The target is a WGR domain-containing protein from Dadabacteria bacterium, possibly just one domain of it: MRTFEYGSNLIHVHAYKSVLDGWALDVVAVIESRGGGPTVARSVTPGDQRFASFDDAIAAGKRMALEFIERAAG

The starting binder is an antibody Fv: VH: EVQLVESGGGLVQPGGSLRLSCAASGFTISDYYMHWVRQAPGKGLEWVAYIYAGESDTSYADSVKGRFTISADTSKNTAYLQMNSLRAEDTAVYYCARQDIRGPGGYYLDYWGQGTLVTVSS VL: DIQMTQSPSSLSASVGDRVTITCRASQSILKLLAWYQQKPGKAPKLLIYSASTLQSGVPSRFSGSRSGTDFTLTISSLQPEDFATYYCQQYLDERLTFGQGTKVEIK

The predicted pose of the binder on its target:
């Protein structure tokens, strides 16, 4: 699993080794921390896509989270 | 049958070094995250480090970063913890544990070894 | 790091009592929480993962629930073999953290 910072957001990406070959995403989470306030958690639904490596899966999950954050910002 | 057997614990002086071993049987460690978790006498559990040998992925707790090194030898099906610059606060039972990565929801520690005691004392 | 705060630190109860242990996360961790049981002189044993899913072989008297960042382990009818210390652990972040533990003593 990997954690990334993007502004006030933490991005968590969990991947697993698929039985059918390759890697898949389990969790793509965006945790927004606002100064002095409670954290806001959002989960991005992972697709059924498979990836050739752990690193490819993690990179895809990170892109999904970044796109989600950018769209939520307007 | 899944088994994890820790060894290499003992008494060491502050500033000394020890190497812990975790011999695994009944599964292939390259398919798992291997973790070290420690417990000081009469205290709670503290996560120390993990390794995923398949992708050479490692992480460390801040309290041990720069002093401890986790490694694995897949040919011996064994994980290791090299502990350098030991301090009194490193005194603990050290457990190895595994995390299954071969399916969704496997980011918890499903099997633990019996532990090995490390005592850091003058 | 994500801090996990357990309460109470210890409790005493009689066989047959309903026991509730709580764990609060310092931030949202979704449902990514496990519970462990540790008996004296033994390694921890996984009880529950994903906040509420029982591990295979765990008695049905154990259950877990979530309300926001508050997580609860419940033993519906305490048995003598349930004397142990219980730990929660978050796994949203790769730097895993445990609660400080709750010791359950049988009267």
């Amino acid at each position: 699993m990997r954690t990334f910072e993007y502004g006030s957001n933490l991005i968590h990406v969990h991947a697993y080794k698929s039985v059918l070959d390759g890697w898949a995403l389990d969790v793509v989470a965006v945790i927004e921390s606002r100064g002095g306030g409670p954290t806001v958690a959002r989960s991005v639904t992972p697709g059924d896509q498979r990836f050739a490596s752990f690193d490819d899966a993690i990179a895809a999950g990170k892109r999904m989270a970044l796109e989600f954050i950018e769209r939520a910002a307007g | 049958e899944v088994q994890l057997v820790e060894s290499g614990g003992g008494l060491v002086q502050p500033g000394g070094s020890l190497r812990l071993s975790c011999a695994a049987s009944g599964f292939t460690i390259s398919d798992y995250y291997m973790h070290w978790v420690r417990q000081a006498p009469g205290k709670g559990l503290e996560w120390v480090a993990y390794i995923y040998a398949g992708e050479s992925d490692t992480s460390y707790a801040d309290s041990v970063k720069g002093r401890f090194t986790i490694s694995a030898d897949t040919s011996k099906n064994t994980a290791y913890l090299q502990m350098n610059s030991l301090r009194a606060e490193d005194t603990a039972v050290y457990y190895c544990a595994r995390q299954d990565i071969r399916g969704p929801g496997g980011y918890y520690l499903d099997y633990w070894g019996q532990g090995t005691l490390v005592t850091v004392s003058s | 790091d994500i801090q996990m705060t357990q309460s109470p630190s210890s409790l005493s109860a009689s066989v047959g009592d309903r026991v509730t242990i709580t764990c609060r996360a310092s931030q949202s961790i979704l449902k990514l929480l496990a519970w462990y049981q540790q008996k004296p002189g033994k390694a921890p044993k996984l009880l529950i993962y994903s906040a509420s899913t029982l591990q295979s072989g765990v008695p049905s008297r154990f259950s877990g629930s979530r309300s926001g960042t508050d997580f609860t382990l419940t033993i519906s009818s305490l048995q003598p073999e349930d004397f142990a210390t219980y730990y929660c652990q978050q796994y949203l972040d790769e730097r895993l953290t445990f609660g400080q533990g709750t010791k359950v003593e049988i009267k």

The site is a face of strands and neighboring loops, including target M1 to T3, H12 to K17 and W23 to V27, with helical F54 and D55 alongside. Binder residues are labelled VH or VL and numbered sequentially along each chain, not by an antibody scheme. All structures and outcomes here come from computation, not experiment.

## Trial 1

The mutations are R to G at VH position 102, which grazes target K17, and S to A at VL position 28, which grazes target I31, T39 and A41. The mutant should bind about as avidly as the current lead, the starting design. VL A28 packs against target A41 and hydrogen-bonds to T39 through its backbone, but these edge contacts seem to add little. Neither mutation is kept.

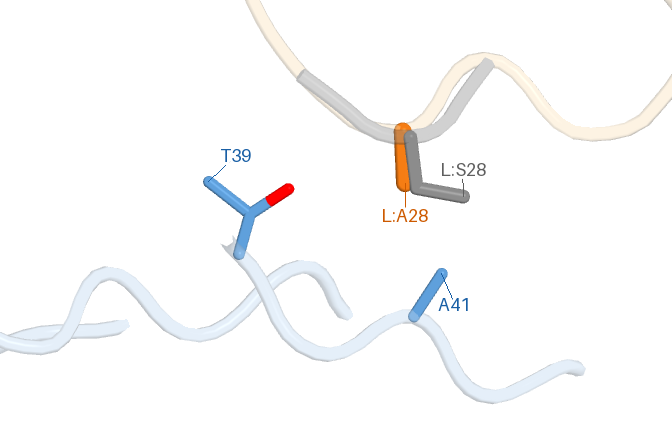
S to A at VL 28 beside target T39 and A41, with the old side chain gray, the new one orange and target residues blue. Here and below, any dashes link polar atoms that lie close in one sampled model; the text goes by what most predictions agree on, which may be fewer bonds.

## Trial 2

I to W at VH position 101 comes with R to L at VH position 102. The isoleucine packs against target W23 and makes a backbone hydrogen bond with K17, which the arginine only brushes. The predictions make this pair a loser for binding. VH W101 rests on target Y16 and K17 but loses the isoleucine's interactions, perhaps because its ring is too bulky.

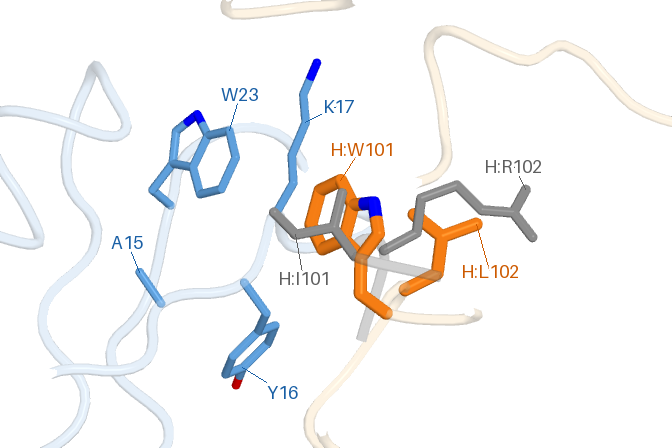
I to W at VH 101 and R to L at VH 102, with target Y16, K17 and W23.

## Trial 3

This trial combines E to L at VH position 55, Y to H at VH position 107 and D to K at VL position 93. The glutamate lies against target F54, the tyrosine against M1, H14 and A15, and the aspartate against T3 and H12. Predicted affinity is severely compromised. No reliable pose emerges, so the contacts cannot explain why.

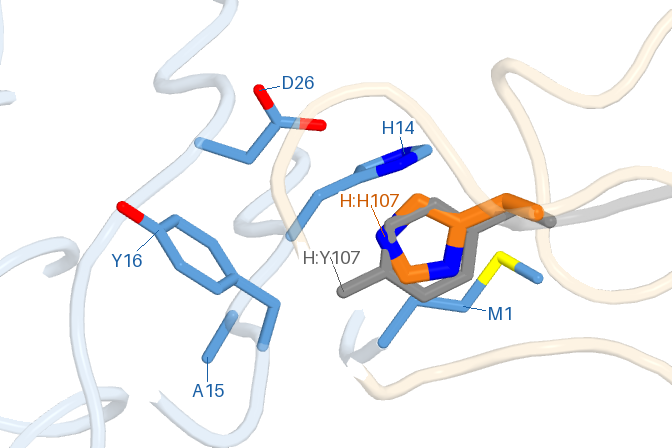
Y to H at VH 107, with target M1, H14 and A15.

## Trial 4

Y to F at VH position 107 accompanies E to S at VL position 94. Both old residues touch target M1 and hydrogen-bond to the target backbone, at A15 and T3 respectively. The pair renders the binder neither more nor less potent in the model. Only the M1 packing survives, suggesting those bonds are dispensable here. The lead stands.

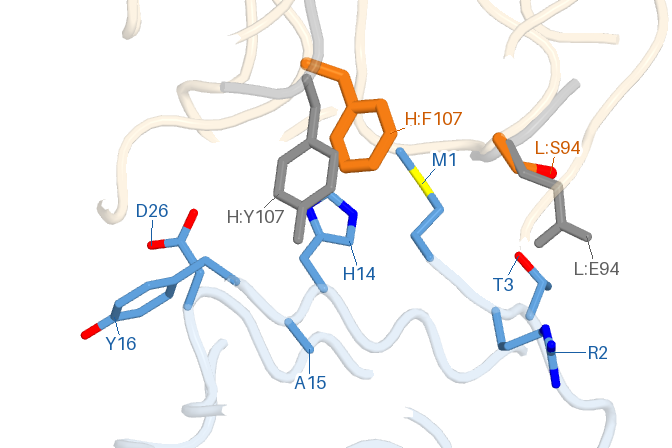
Y to F at VH 107 and E to S at VL 94, with target M1, T3 and A15.

## Trial 5

Y to F at VH position 52 replaces a ring lying on target W23, while D to Q at VL position 93 replaces a hydrogen bond to target T3 and packing on H12. With both in place, the target is predicted to be engaged worse than by the current lead. VH F52 still meets W23, but VL Q93 hardly reaches the target and VL L92 loses its bond to H12. Which change matters is unclear.

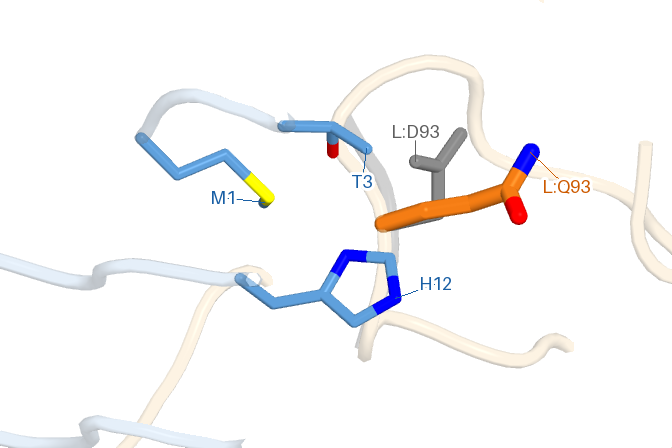
D to Q at VL 93, with target M1, T3 and H12.

## Trial 6

The mutations are Y to P at VH position 52, D to S at VH position 57 and D to S at VL position 93. The old residues respectively pack on target W23, form a salt bridge with R2 and hydrogen-bond to T3. This mutant should bind more avidly, and becomes the current lead.

VH P52, S57 and Y33 now gather against target F54, and VH S57 hydrogen-bonds to target D55. VL S93 makes little contact. Smaller side chains plausibly let the loop settle around F54, with one less acid near D55, though no mutation is tested alone.

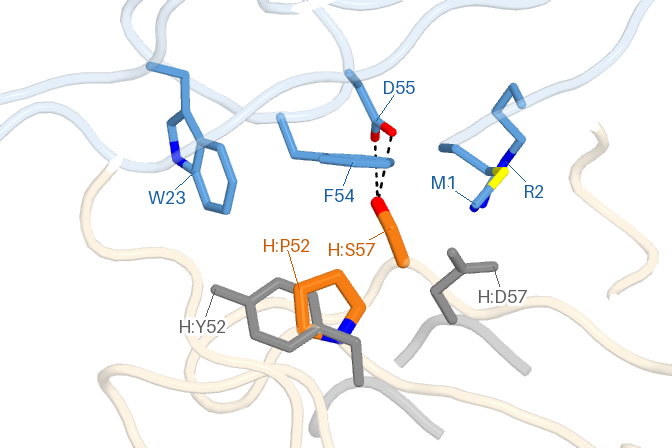
D to S at VH 57 and Y to P at VH 52, with target R2, W23, F54 and D55.

## Trial 7

G to R at VH position 106 changes a residue skimming target D26, and Y to G at VH position 108 changes one without steady contact. The pair is a predicted winner and is carried forward. VH R106 forms a salt bridge with target D26 and packs against V27. Charge pairing is the likely benefit, although the glycine may also help the loop adjust.

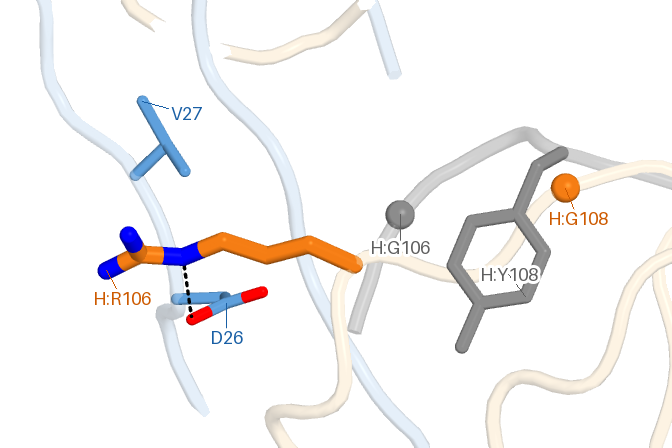
G to R at VH 106 and Y to G at VH 108, with target D26 and V27.

## Trial 8

R to S at VH position 106 is paired with L to Y at VL position 92. The arginine bridges to target D26, and the leucine sits on target H12 and I31. Computed affinity drops sharply, leaving no dependable pose. Serine cannot supply the charge and tyrosine may crowd the strands, but both explanations are conjecture.

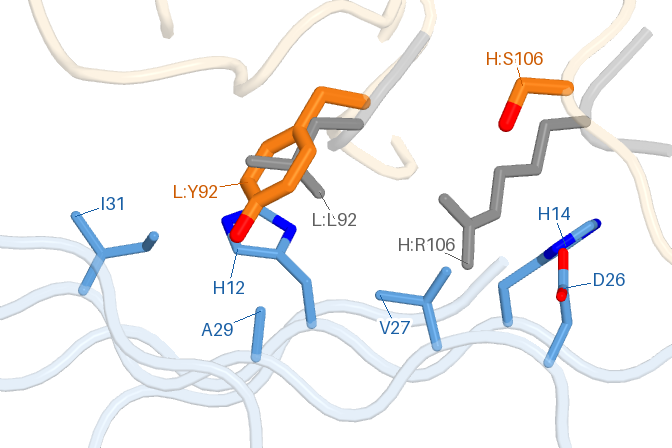
L to Y at VL 92 and R to S at VH 106, with target H12, D26 and I31.

## Trial 9

I to V at VH position 101 joins L to P at VL position 96. The isoleucine contacts target K17 and W23, and the leucine touches M1. These mutations leave predicted potency about the same and are not retained. Both replacements preserve those contacts, so compact nonpolar side chains appear sufficient.

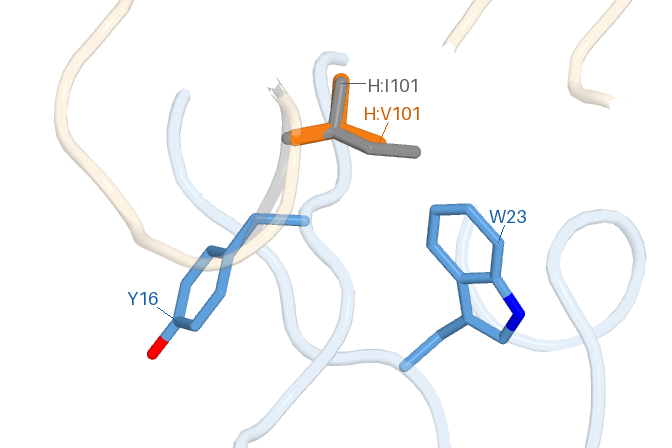
I to V at VH 101, with target Y16 and W23.

## Trial 10

This trial makes S to L at VH position 30, Y to M at VH position 33 and L to I at VL position 92. The serine's backbone bonds to target K17, the tyrosine contacts M1 and F54, and the leucine contacts H12, H14 and I31. The target is modelled as engaged about equally well, so the lead stays. The backbone bonds at VH 30 and VL 92 persist, while VH M33 scarcely touches the target. New contacts elsewhere may compensate.

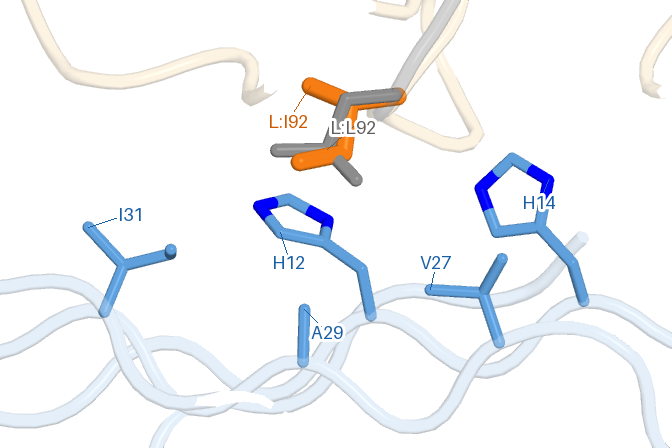
L to I at VL 92, with target H12, H14 and I31.

## Trial 11

Y to P at VL position 91 comes with S to I at VL position 93. Both old residues only skim the target, near M1 and the histidines. The mutant should bind far less avidly than the current lead. VL I93 packs against target T3, but VH R106 loses D26 and V27. Proline or the branched isoleucine may reshape the loop and shift the whole Fv.

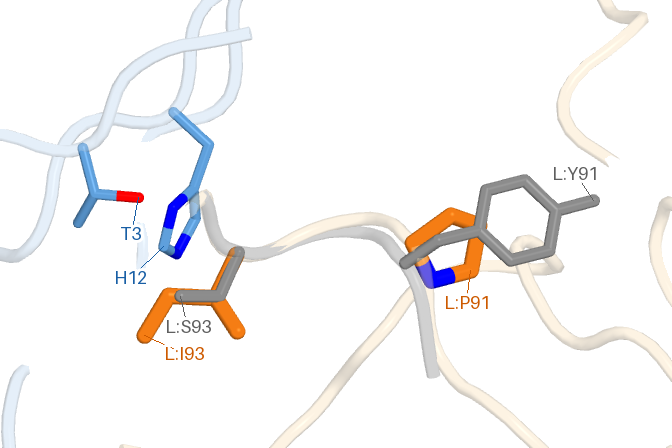
S to I at VL 93 and Y to P at VL 91, with target T3 and H12.

## Trial 12

P to R at VH position 104 replaces a residue resting on target Y16, and L to F at VH position 109 replaces one without steady contact. The predictions rate this pair a winner, making it the current lead.

VH R104 keeps Y16, packs against target D26 and hydrogen-bonds to the backbone of L25 and G47. VH G103 gains a backbone bond with target K17. Arginine's reach and hydrogen-bond donors probably suit this spot, though an indirect contribution from phenylalanine remains possible.

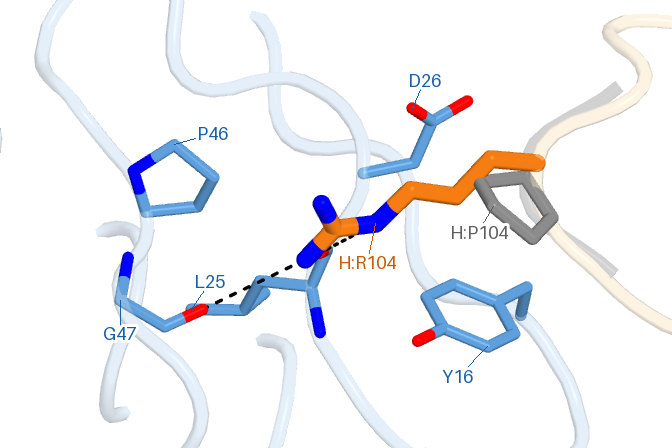
P to R at VH 104, with target Y16, L25, D26 and G47.

## Trial 13

The mutations are S to R at VH position 57, I to L at VH position 101 and L to Q at VL position 30. The serine contacts target R2 and F54, the isoleucine K17 and W23, and the leucine lies loosely near V27. Expected affinity is badly compromised, with no trustworthy pose. Arginine beside target R2 could be repelled, but the cause is unresolved.

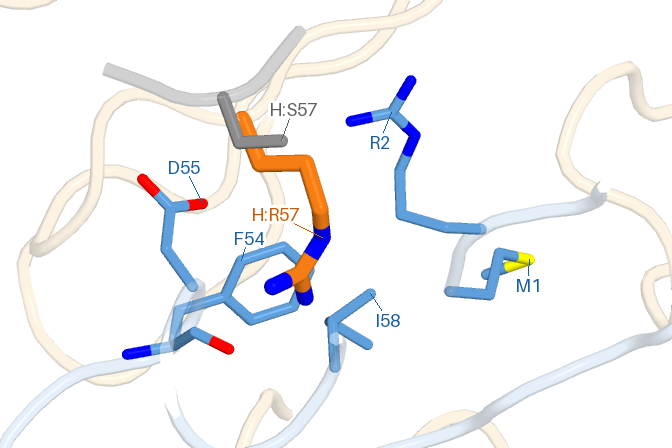
S to R at VH 57, laid onto the earlier design's pose, with target R2, F54 and D55.

## Trial 14

R to W at VH position 102, which brushes target K17, accompanies R to P at VH position 104, which contacts target Y16, L25, D26 and G47. The pair renders the binder less potent in the prediction. VH W102 packs against target K17 and S18, but VH P104 retains only Y16. The loss is consistent with VH R104 driving the earlier gain.

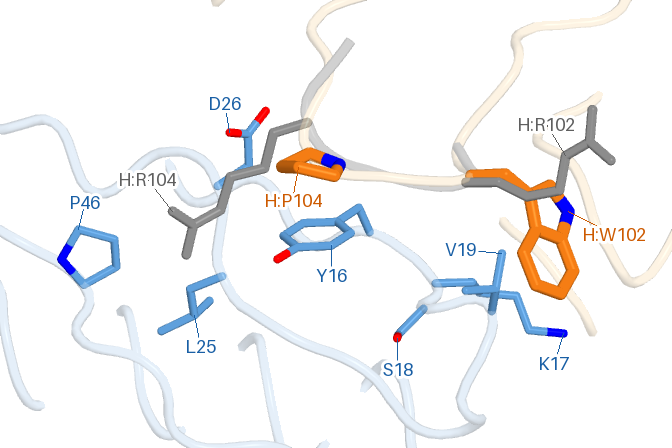
R to P at VH 104 and R to W at VH 102, with target Y16, K17, S18 and D26.

## Trial 15

I to N at VH position 101 replaces the side chain on target W23, and R to G at VH position 106 replaces the partner of target D26. With these in place, modelled engagement is worse. Both new residues make backbone bonds, to K17 and D26 respectively, but these apparently cannot make up for the missing nonpolar packing and salt bridge.

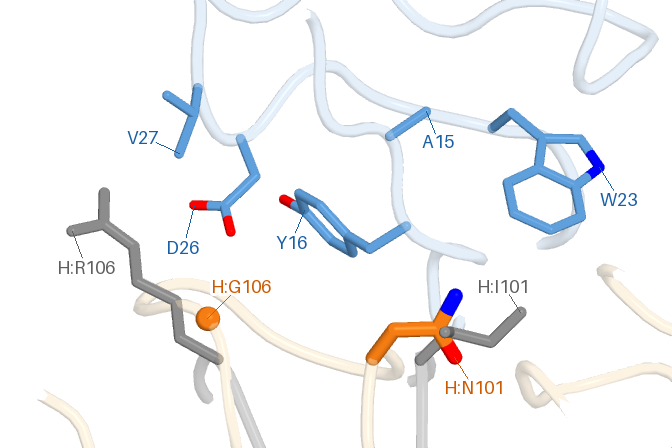
I to N at VH 101 and R to G at VH 106, with target W23 and D26.

## Trial 16

E to I at VH position 55 is combined with S to E at VH position 57. Both old residues touch target F54, and they hydrogen-bond to W23 and R2 respectively. The mutant should bind much less avidly. VH I55 loses W23, while VH E57 forms a salt bridge with target R2 but sits close to acidic D55. Repulsion and the lost W23 contact may outweigh the bridge.

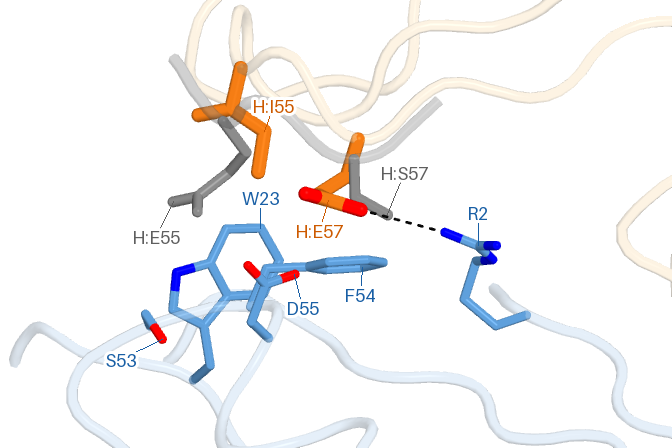
S to E at VH 57 and E to I at VH 55, with target R2, W23, F54 and D55.

## Trial 17

Y to N at VH position 33 changes a residue contacting target M1 and F54, and Y to V at VL position 91 changes one grazing M1 and H14. This pair is a predicted loser. VL V91 gains a backbone bond to target H14, but VH N33 hardly touches M1, and VH E55 loses W23 and F54. Since methionine at VH 33 is tolerated with little contact, the wider rearrangement may matter more than the missing ring.

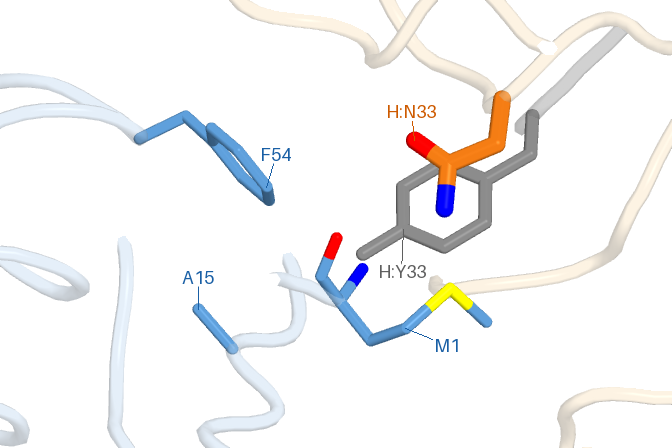
Y to N at VH 33, with target M1, A15 and F54.

## Trial 18

This trial makes Y to K at VH position 50, Y to G at VL position 91 and L to Y at VL position 92. The VH tyrosine packs and hydrogen-bonds at target M1, the VL tyrosine grazes M1 and H14, and the leucine contacts H12 and H14. Predicted affinity is heavily compromised, and no credible pose remains to explain it. Tyrosine at VL 92 again accompanies a collapse, though never on its own.

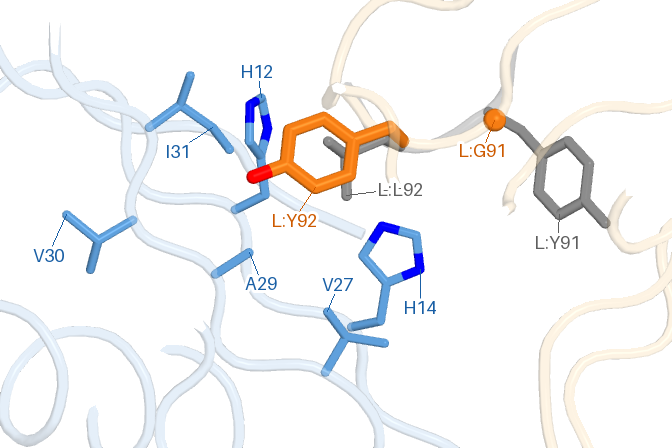
L to Y at VL 92 and Y to G at VL 91, laid onto the earlier design's pose, with target H12, H14 and I31.

## Final design and what the target favors

The best design, from trial 12, is predicted to bind far better than the start, with a confidently modelled interface: VH: EVQLVESGGGLVQPGGSLRLSCAASGFTISDYYMHWVRQAPGKGLEWVAYIPAGESSTSYADSVKGRFTISADTSKNTAYLQMNSLRAEDTAVYYCARQDIRGRGRYGFDYWGQGTLVTVSS VL: DIQMTQSPSSLSASVGDRVTITCRASQSILKLLAWYQQKPGKAPKLLIYSASTLQSGVPSRFSGSRSGTDFTLTISSLQPEDFATYYCQQYLSERLTFGQGTKVEIK

It carries VH P52, S57, R104, R106, G108 and F109, together with VL S93.

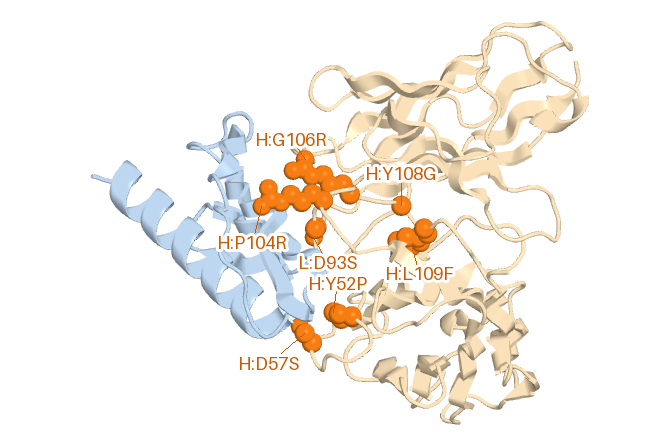
The final complex, with the target pale blue, the binder pale orange and side chains differing from the start shown as orange spheres.

The predictions favor arginines at VH 104 and 106, around target D26 and the nearby backbone. VH 101 suits isoleucine or valine against target W23, with its backbone bonded to K17, which also pairs with VH D31. Around target F54, the favored arrangement is proline at VH 52, glutamate at VH 55 and small, neutral serine at VH 57. VH Y33 and Y50, with VL E94 and L96, surround target M1, while leucine or isoleucine at VL 92 fits against target H12.

The predictions disfavor designs with tryptophan or asparagine at VH 101, long charged side chains at VH 57, tyrosine at VL 92, or replacements for VL Y91 or either new arginine. All of these come from combined mutations, so each individual preference remains an inference.